Side-chain edits in a minibinder against a bacterial DUF2470 protein

Target, a bacterial DUF2470 domain-containing protein (possibly a single domain of it): MAKKTLHTWEIDEIVQHMNEDHEDSLLLYARHHGGHTDAIEATLIDISQEACTLCIKALEGIKSVTIRLKRPVSDIKEAERGMVEMHFDALQGESFKSLERDLNAND

Starting binder, 64 residues: RREEIREILRRYVARIVKRFKRIARKLSPEQREKFRRRLIEILEEMLRTFYRWMEWREIEEEER

Predicted complex (target, then binder):
Amino acid sequence: MAKKTLHTWEIDEIVQHMNEDHEDSLLLYARHHGGHTDAIEATLIDISQEACTLCIKALEGIKSVTIRLKRPVSDIKEAERGMVEMHFDALQGESFKSLERDLNAND
Amino acid sequence: RREEIREILRRYVARIVKRFKRIARKLSPEQREKFRRRLIEILEEMLRTFYRWMEWREIEEEER
Repeated sequence: MAKKTLHTWEIDEIVQHMNEDHEDSLLLYARHHGGHTDAIEATLIDISQEACTLCIKALEGIKSVTIRLKRPVSDIKEAERGMVEMHFDALQGESFKSLERDLNAND
Repeated sequence: RREEIREILRRYVARIVKRFKRIARKLSPEQREKFRRRLIEILEEMLRTFYRWMEWREIEEEER
């Protein structure tokens, strides 16, 4: 298969769509995959074949966080797949952490 | 034209159910009911996420 990278228009489309419609996902990525559990806002500022970069707002201020993609991304379809998988990975991980916490609490 | 995302959803639901079964074996009846309610909440969140991602498919169809 011929290898290709994201075109500028694809990057712009992915960035715009994620920031407009998937703010909850971006925040989840920052907290779970980025390890910034105190993040309160996250925006996507760039995506490449191997990583995406978030701008996050946290207790210590604003900073950028790089999150490695599980698979190379060369078009919008692969980006969508990667973003969906990252969301479900994080949701599953955070959900079971919360469940375990609740089960260990003696209410 | 939603087959790829639907397959991702199916795969993650299967993982979640499998992990729930493993944990549920150790739970009291009271804990199991609490656990089941949380499972439903998780699945509802996954479904909402799925539908939000299906909107992105609209862009791909326009490229047609």

All structures and binding effects described here, however plausible, are computed rather than measured.

The site is mostly helical. The binder's first helix follows the target from E80 to F96, crossing the aromatic F88 and the acidic E85 and D89. Its second helix runs back from target L103 and L99, past S95 and L91, to a patch formed by M18, H22, M83 and V84. Each round edits the running best, initially the starting binder.

Round 1. R52K alters a second-helix arginine that hydrogen-bonds to the backbone of target D21. Modelled in complex with the target, the variant is seemingly no different as a binder, and the edit is not kept. Lysine retains that bond, touches target H22 and forms a salt bridge with D24, while binder R15 loses its bridge to target D89. Either long, positive side chain appears to suit this acidic edge.

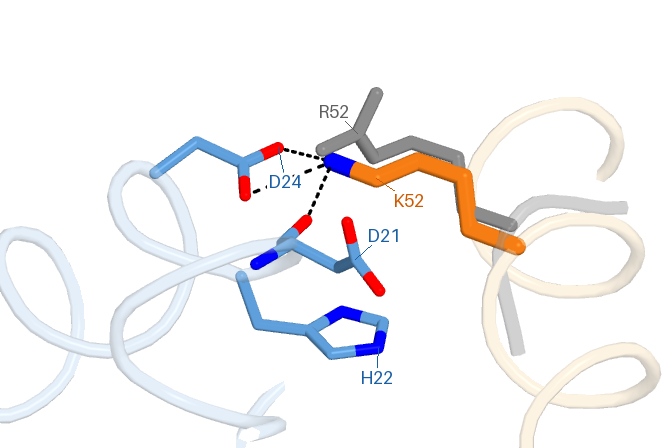
R52K beside target D21, H22 and D24, with the old side chain in gray, the new one in orange and target residues in blue. The close-ups each come from a single predicted structure, whose polar contacts are dashed; the discussion ignores those that don't recur across predictions.

Round 2. Y12E+L27Y changes a first-helix tyrosine that rests on target F88 and D89, hydrogen-bonding to the latter, and a loop leucine that touches target L103. There is reason to expect weaker binding, and the pair is dropped. E12 still meets F88 and hydrogen-bonds to target Q92, but brings a negative charge close to D89. Y27 stays against L103. Repulsion from D89 is a plausible cause, although the edits are not tested separately.

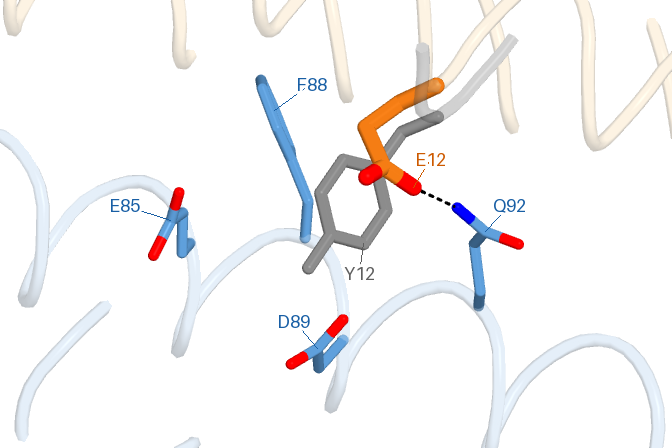
Y12E with target E85, F88, D89 and Q92.

Round 3. F35Y adds a hydroxyl to a second-helix ring that lies against target L99. The binder is predicted to show parity in affinity with the running best, which stands. Y35 reaches target L103 as well as L99, but binder Q31 loses touch with L103, so the change may simply redistribute contact.

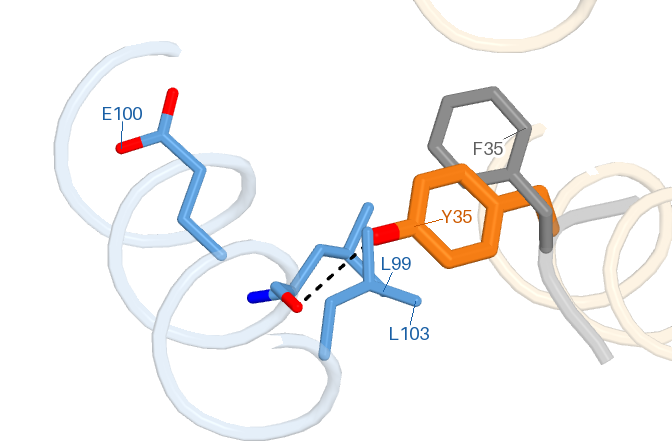
F35Y with target L99, E100 and L103.

Round 4. E4R+Q31N reverses the charge of an N-terminal loop residue salt-bridged to target K77 and R81, and shortens a second-helix glutamine touching target L103. As a result, predicted affinity decreases, and neither edit is retained. R4 lies against K77 without the bridges, while N31 still reaches L103. A positive charge probably suits these basic neighbours poorly, but Q31N may also contribute.

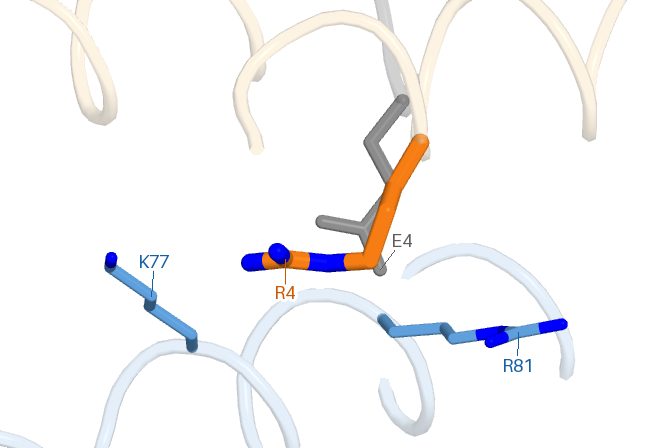
E4R with target K77 and R81.

Round 5. I42L swaps isomers midway along the second helix, where isoleucine touches target S95. The model expects binding to rise, and the variant becomes the running best. L42 contacts target L91 and Q92 in addition to S95, while binder M46 gives up L91. Elsewhere, binder F35 gains target L103 and binder R52 bridges to target D24. Leucine branches farther from the backbone and favors helices, so it likely fits this stretch more comfortably.

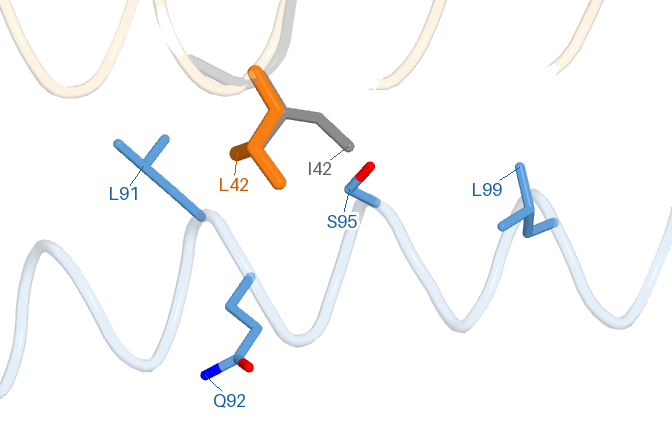
I42L with target L91, Q92, S95 and L99.

Round 6. R19T shortens a first-helix arginine that leans on target F96. In the prediction, it appears detrimental to binding and is discarded. T19 still touches F96, but binder I16 and I23 no longer do, and binder F35 shifts from target L103 to F96. Arginine may help hold the surrounding side chains in place around that ring.

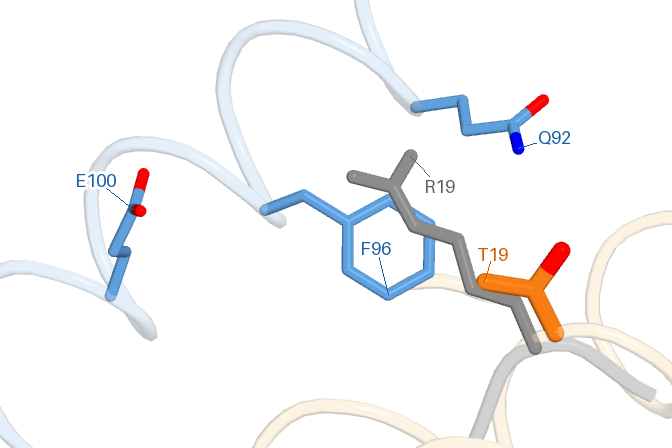
R19T with target Q92, F96 and E100.

Round 7. W53F shrinks a second-helix aromatic that sits among target M18, H22, E80, M83 and V84. The modelled variant is seemingly a stronger binder and takes over as the running best, carrying I42L with it. F53 keeps these neighbours except E80, and binder F35 loses target L103. No added contact explains the gain, though the smaller ring may settle more easily into this largely nonpolar patch.

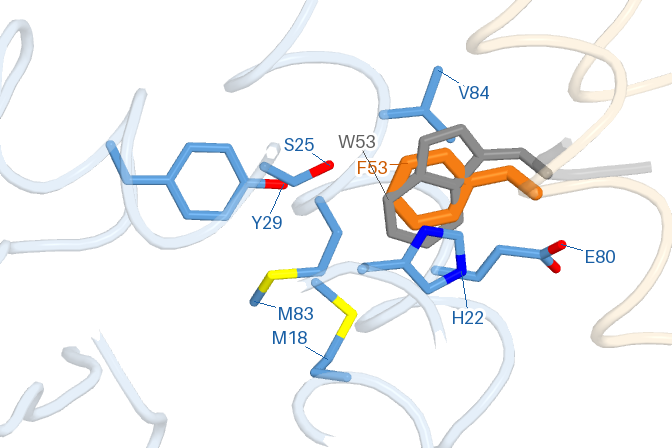
W53F with target M18, H22, S25, Y29, E80, M83 and V84.

Round 8. R1L+R19L replaces the N-terminal arginine, which only grazes target K77, and the arginine on target F96, which in the running best also bridges to target E100. The pair is expected to weaken binding and is set aside. L1 has no lasting contact with the target, and L19 keeps F96 but cannot pair with E100. Losing R19 is the likelier cause given round 6, although R1L is not isolated.

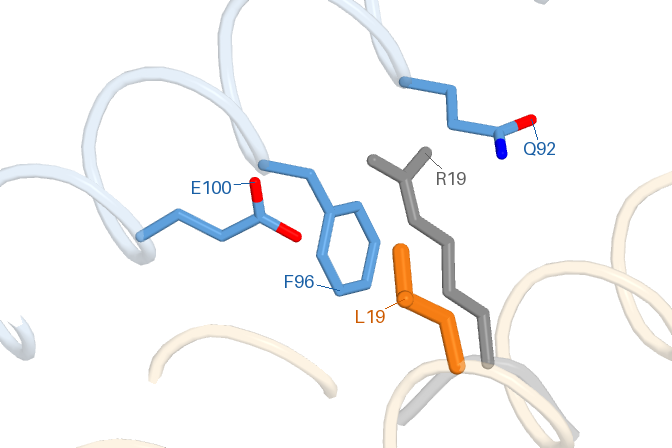
R19L with target Q92, F96 and E100.

Round 9. F20I+R52Y changes a first-helix ring at the fringe of target F96 and the arginine now salt-bridged to target D24. The binder is predicted to show a large loss in affinity relative to the running best, so both edits are dropped. I20 makes no consistent target contact, and Y52 rests on target H22 with no bridge to D24. Since lysine is tolerated at 52, the missing charge may matter, but so may the missing ring at 20.

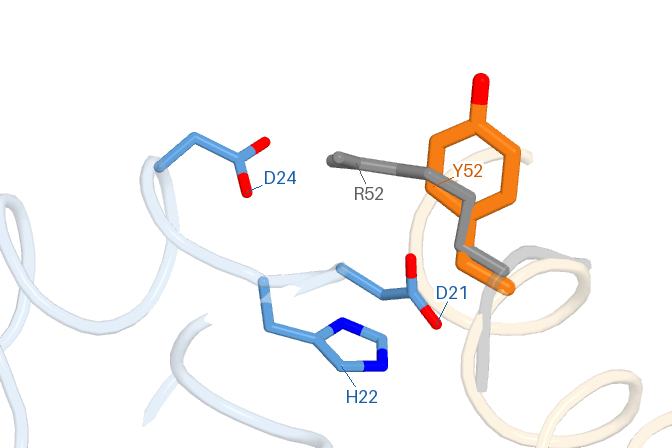
R52Y with target D21, H22 and D24.

Round 10. M46Y puts an aromatic in place of a second-helix methionine touching target F88. As a result, computed affinity decreases sharply, and methionine stays. Y46 contacts target F88 and L91 and hydrogen-bonds to the F88 backbone, while binder I16 loses target F96. The local contacts do not explain the loss. A bulky, rigid ring may crowd a space to which flexible methionine adapts.

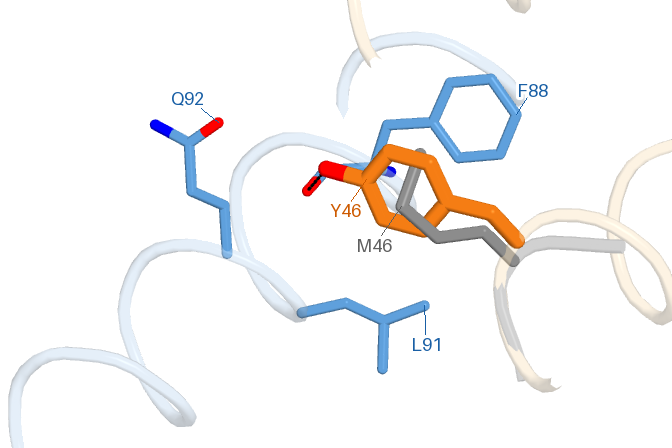
M46Y with target F88, L91 and Q92.

Round 11. R15Y replaces a first-helix arginine that now only skims target D89 and Q92. The model expects binding to hold, and the running best is unchanged. Y15 just brushes Q92, suggesting that this position is too peripheral for either side chain to contribute much.

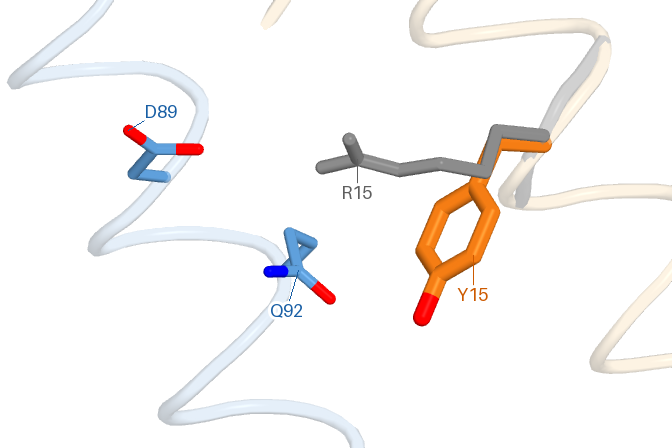
R15Y with target D89 and Q92.

Round 12. R19W+L27W introduces tryptophan at the arginine engaging target F96 and E100 and at the loop leucine against target L103. The pair appears strongly detrimental to predicted binding and is not adopted. W19 spans target F96 and L99 but lacks the E100 bridge, W27 remains on L103, and binder I23 loses F96. The large rings may disturb nearby packing, though their shares of the loss cannot be separated.

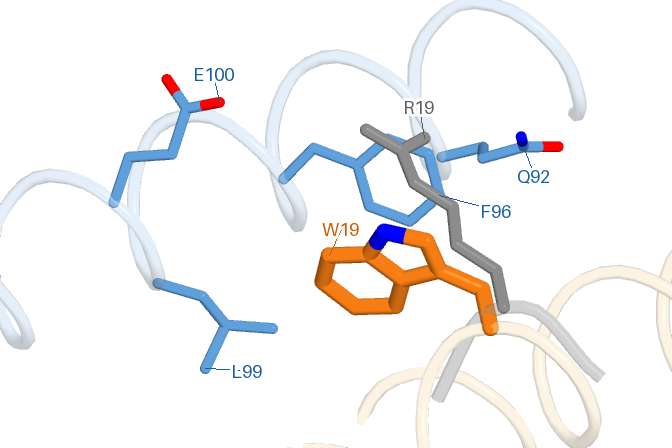
R19W with target Q92, F96, L99 and E100.

Round 13. L42N substitutes a polar residue of similar size for the leucine against target L91, Q92 and S95. The modelled variant is seemingly a much weaker binder, and leucine is retained. N42 touches L91 and hydrogen-bonds to S95 but leaves Q92. New hydrogen bonds elsewhere, from binder Y12 to target Q92 and binder E45 to target H87, do not compensate. Asparagine is costly to bury and a poor helix former, either of which could account for this.

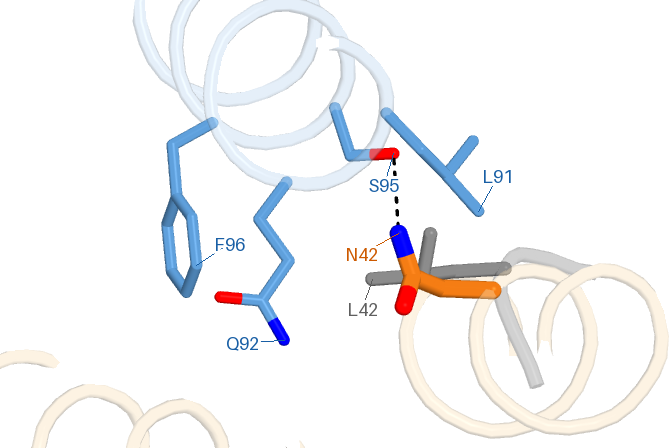
L42N with target L91, Q92, S95 and F96.

Round 14. R19V places a short, branched residue where arginine meets target F96 and E100. There is reason to expect weaker binding, and the edit is dropped. V19 touches F96 without the salt bridge, binder I16 and I23 lose F96, and binder R38 loses target L99. Threonine, leucine, tryptophan and valine all reach F96, so touching the ring seems insufficient. Arginine's combination of length, flexibility and charge may be what counts, even though its E100 bridge is not present in every model.

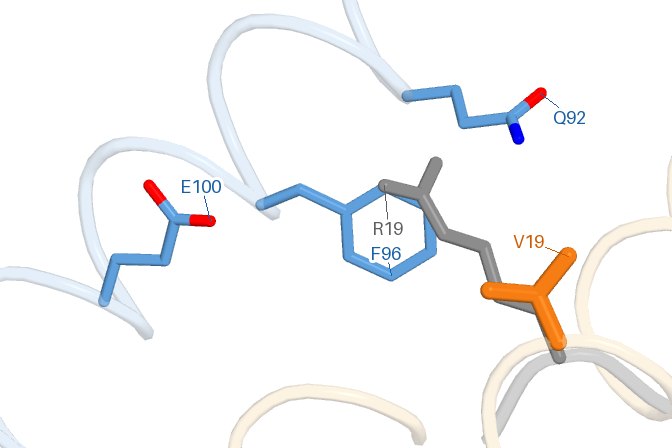
R19V with target Q92, F96 and E100.

Round 15. E4D+F35V shortens both the loop glutamate bridged to target K77 and the second-helix residue now against target F96 and L99. The binder is predicted to show a gain in affinity over the running best, and both edits are carried forward. D4 has no persistent target contact, and V35 keeps only L99. Binder F20 now rests on F96 while I16 leaves it, binder K34 hydrogen-bonds to the backbone of target D102, and binder E3 approaches the like-charged target E85. A smaller residue at 35 may let its neighbours settle closer, but neither edit can be credited alone.

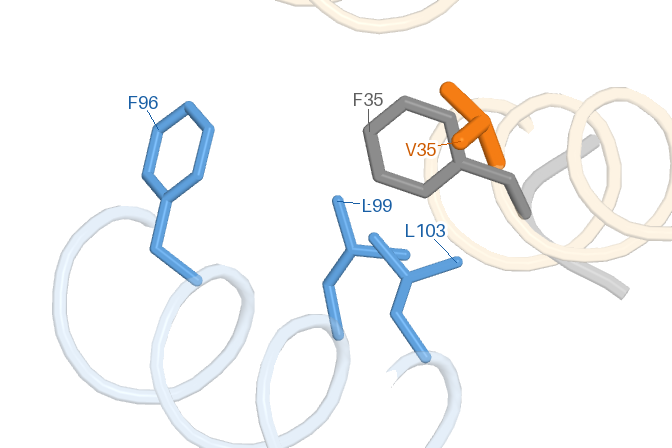
F35V with target F96, L99 and L103.

Round 16. E63R reverses a charge near the end of the second helix, where glutamate makes no regular contact with the target. Predicted affinity holds, and the edit is not kept. R63 forms a salt bridge with target E13, but such a pair at the rim, probably exposed to water, may add little.

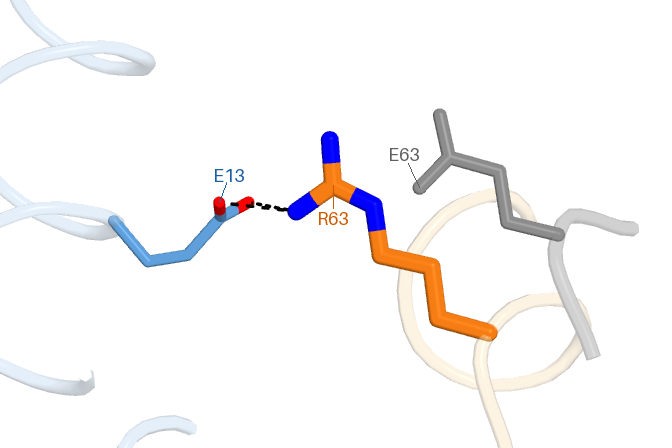
E63R with target E13.

The best design overall is that of round 15, combining E4D+F35V+I42L+W53F. It is predicted to bind far better than the starting binder, and its interface is modelled with confidence.

Final binder: RREDIREILRRYVARIVKRFKRIARKLSPEQREKVRRRLIELLEEMLRTFYRFMEWREIEEEER

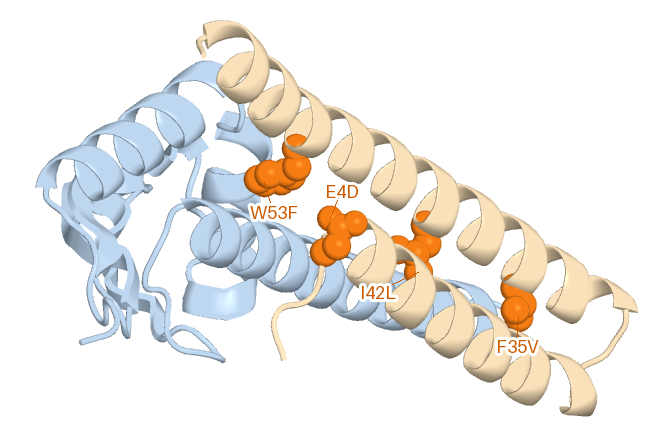
The whole final complex, with the target in pale blue, the binder in pale orange and side chains that differ from the start as orange spheres.

For this target, the predictions favor well-fitted nonpolar side chains along the binder's second helix: leucine at 42 against target L91, Q92 and S95, methionine at 46 against F88, and phenylalanine at 53 among M18, H22, M83 and V84. Valine at 35 suits target L99, at least alongside E4D. Binder I8, L9, T49 and W56 also line the modelled interface but are untested.

Around this core, the predictions favor arginine at binder position 19 by target F96 and E100, and accept arginine or lysine at 52 by D21 and D24. Paired edits suggest, less firmly, keeping binder Y12 on target F88 and D89, binder F20 by target F96 and binder L27 on target L103. The substitutions tried at 15 and 63 make little difference.

The predictions argue against asparagine at 42, tyrosine at 46 and uncharged replacements at 19, and more tentatively against an acid facing target D89 or a base facing target K77 and R81. Added hydrogen bonds or salt bridges do not by themselves improve predicted binding here, and the fit of each side chain appears to matter more.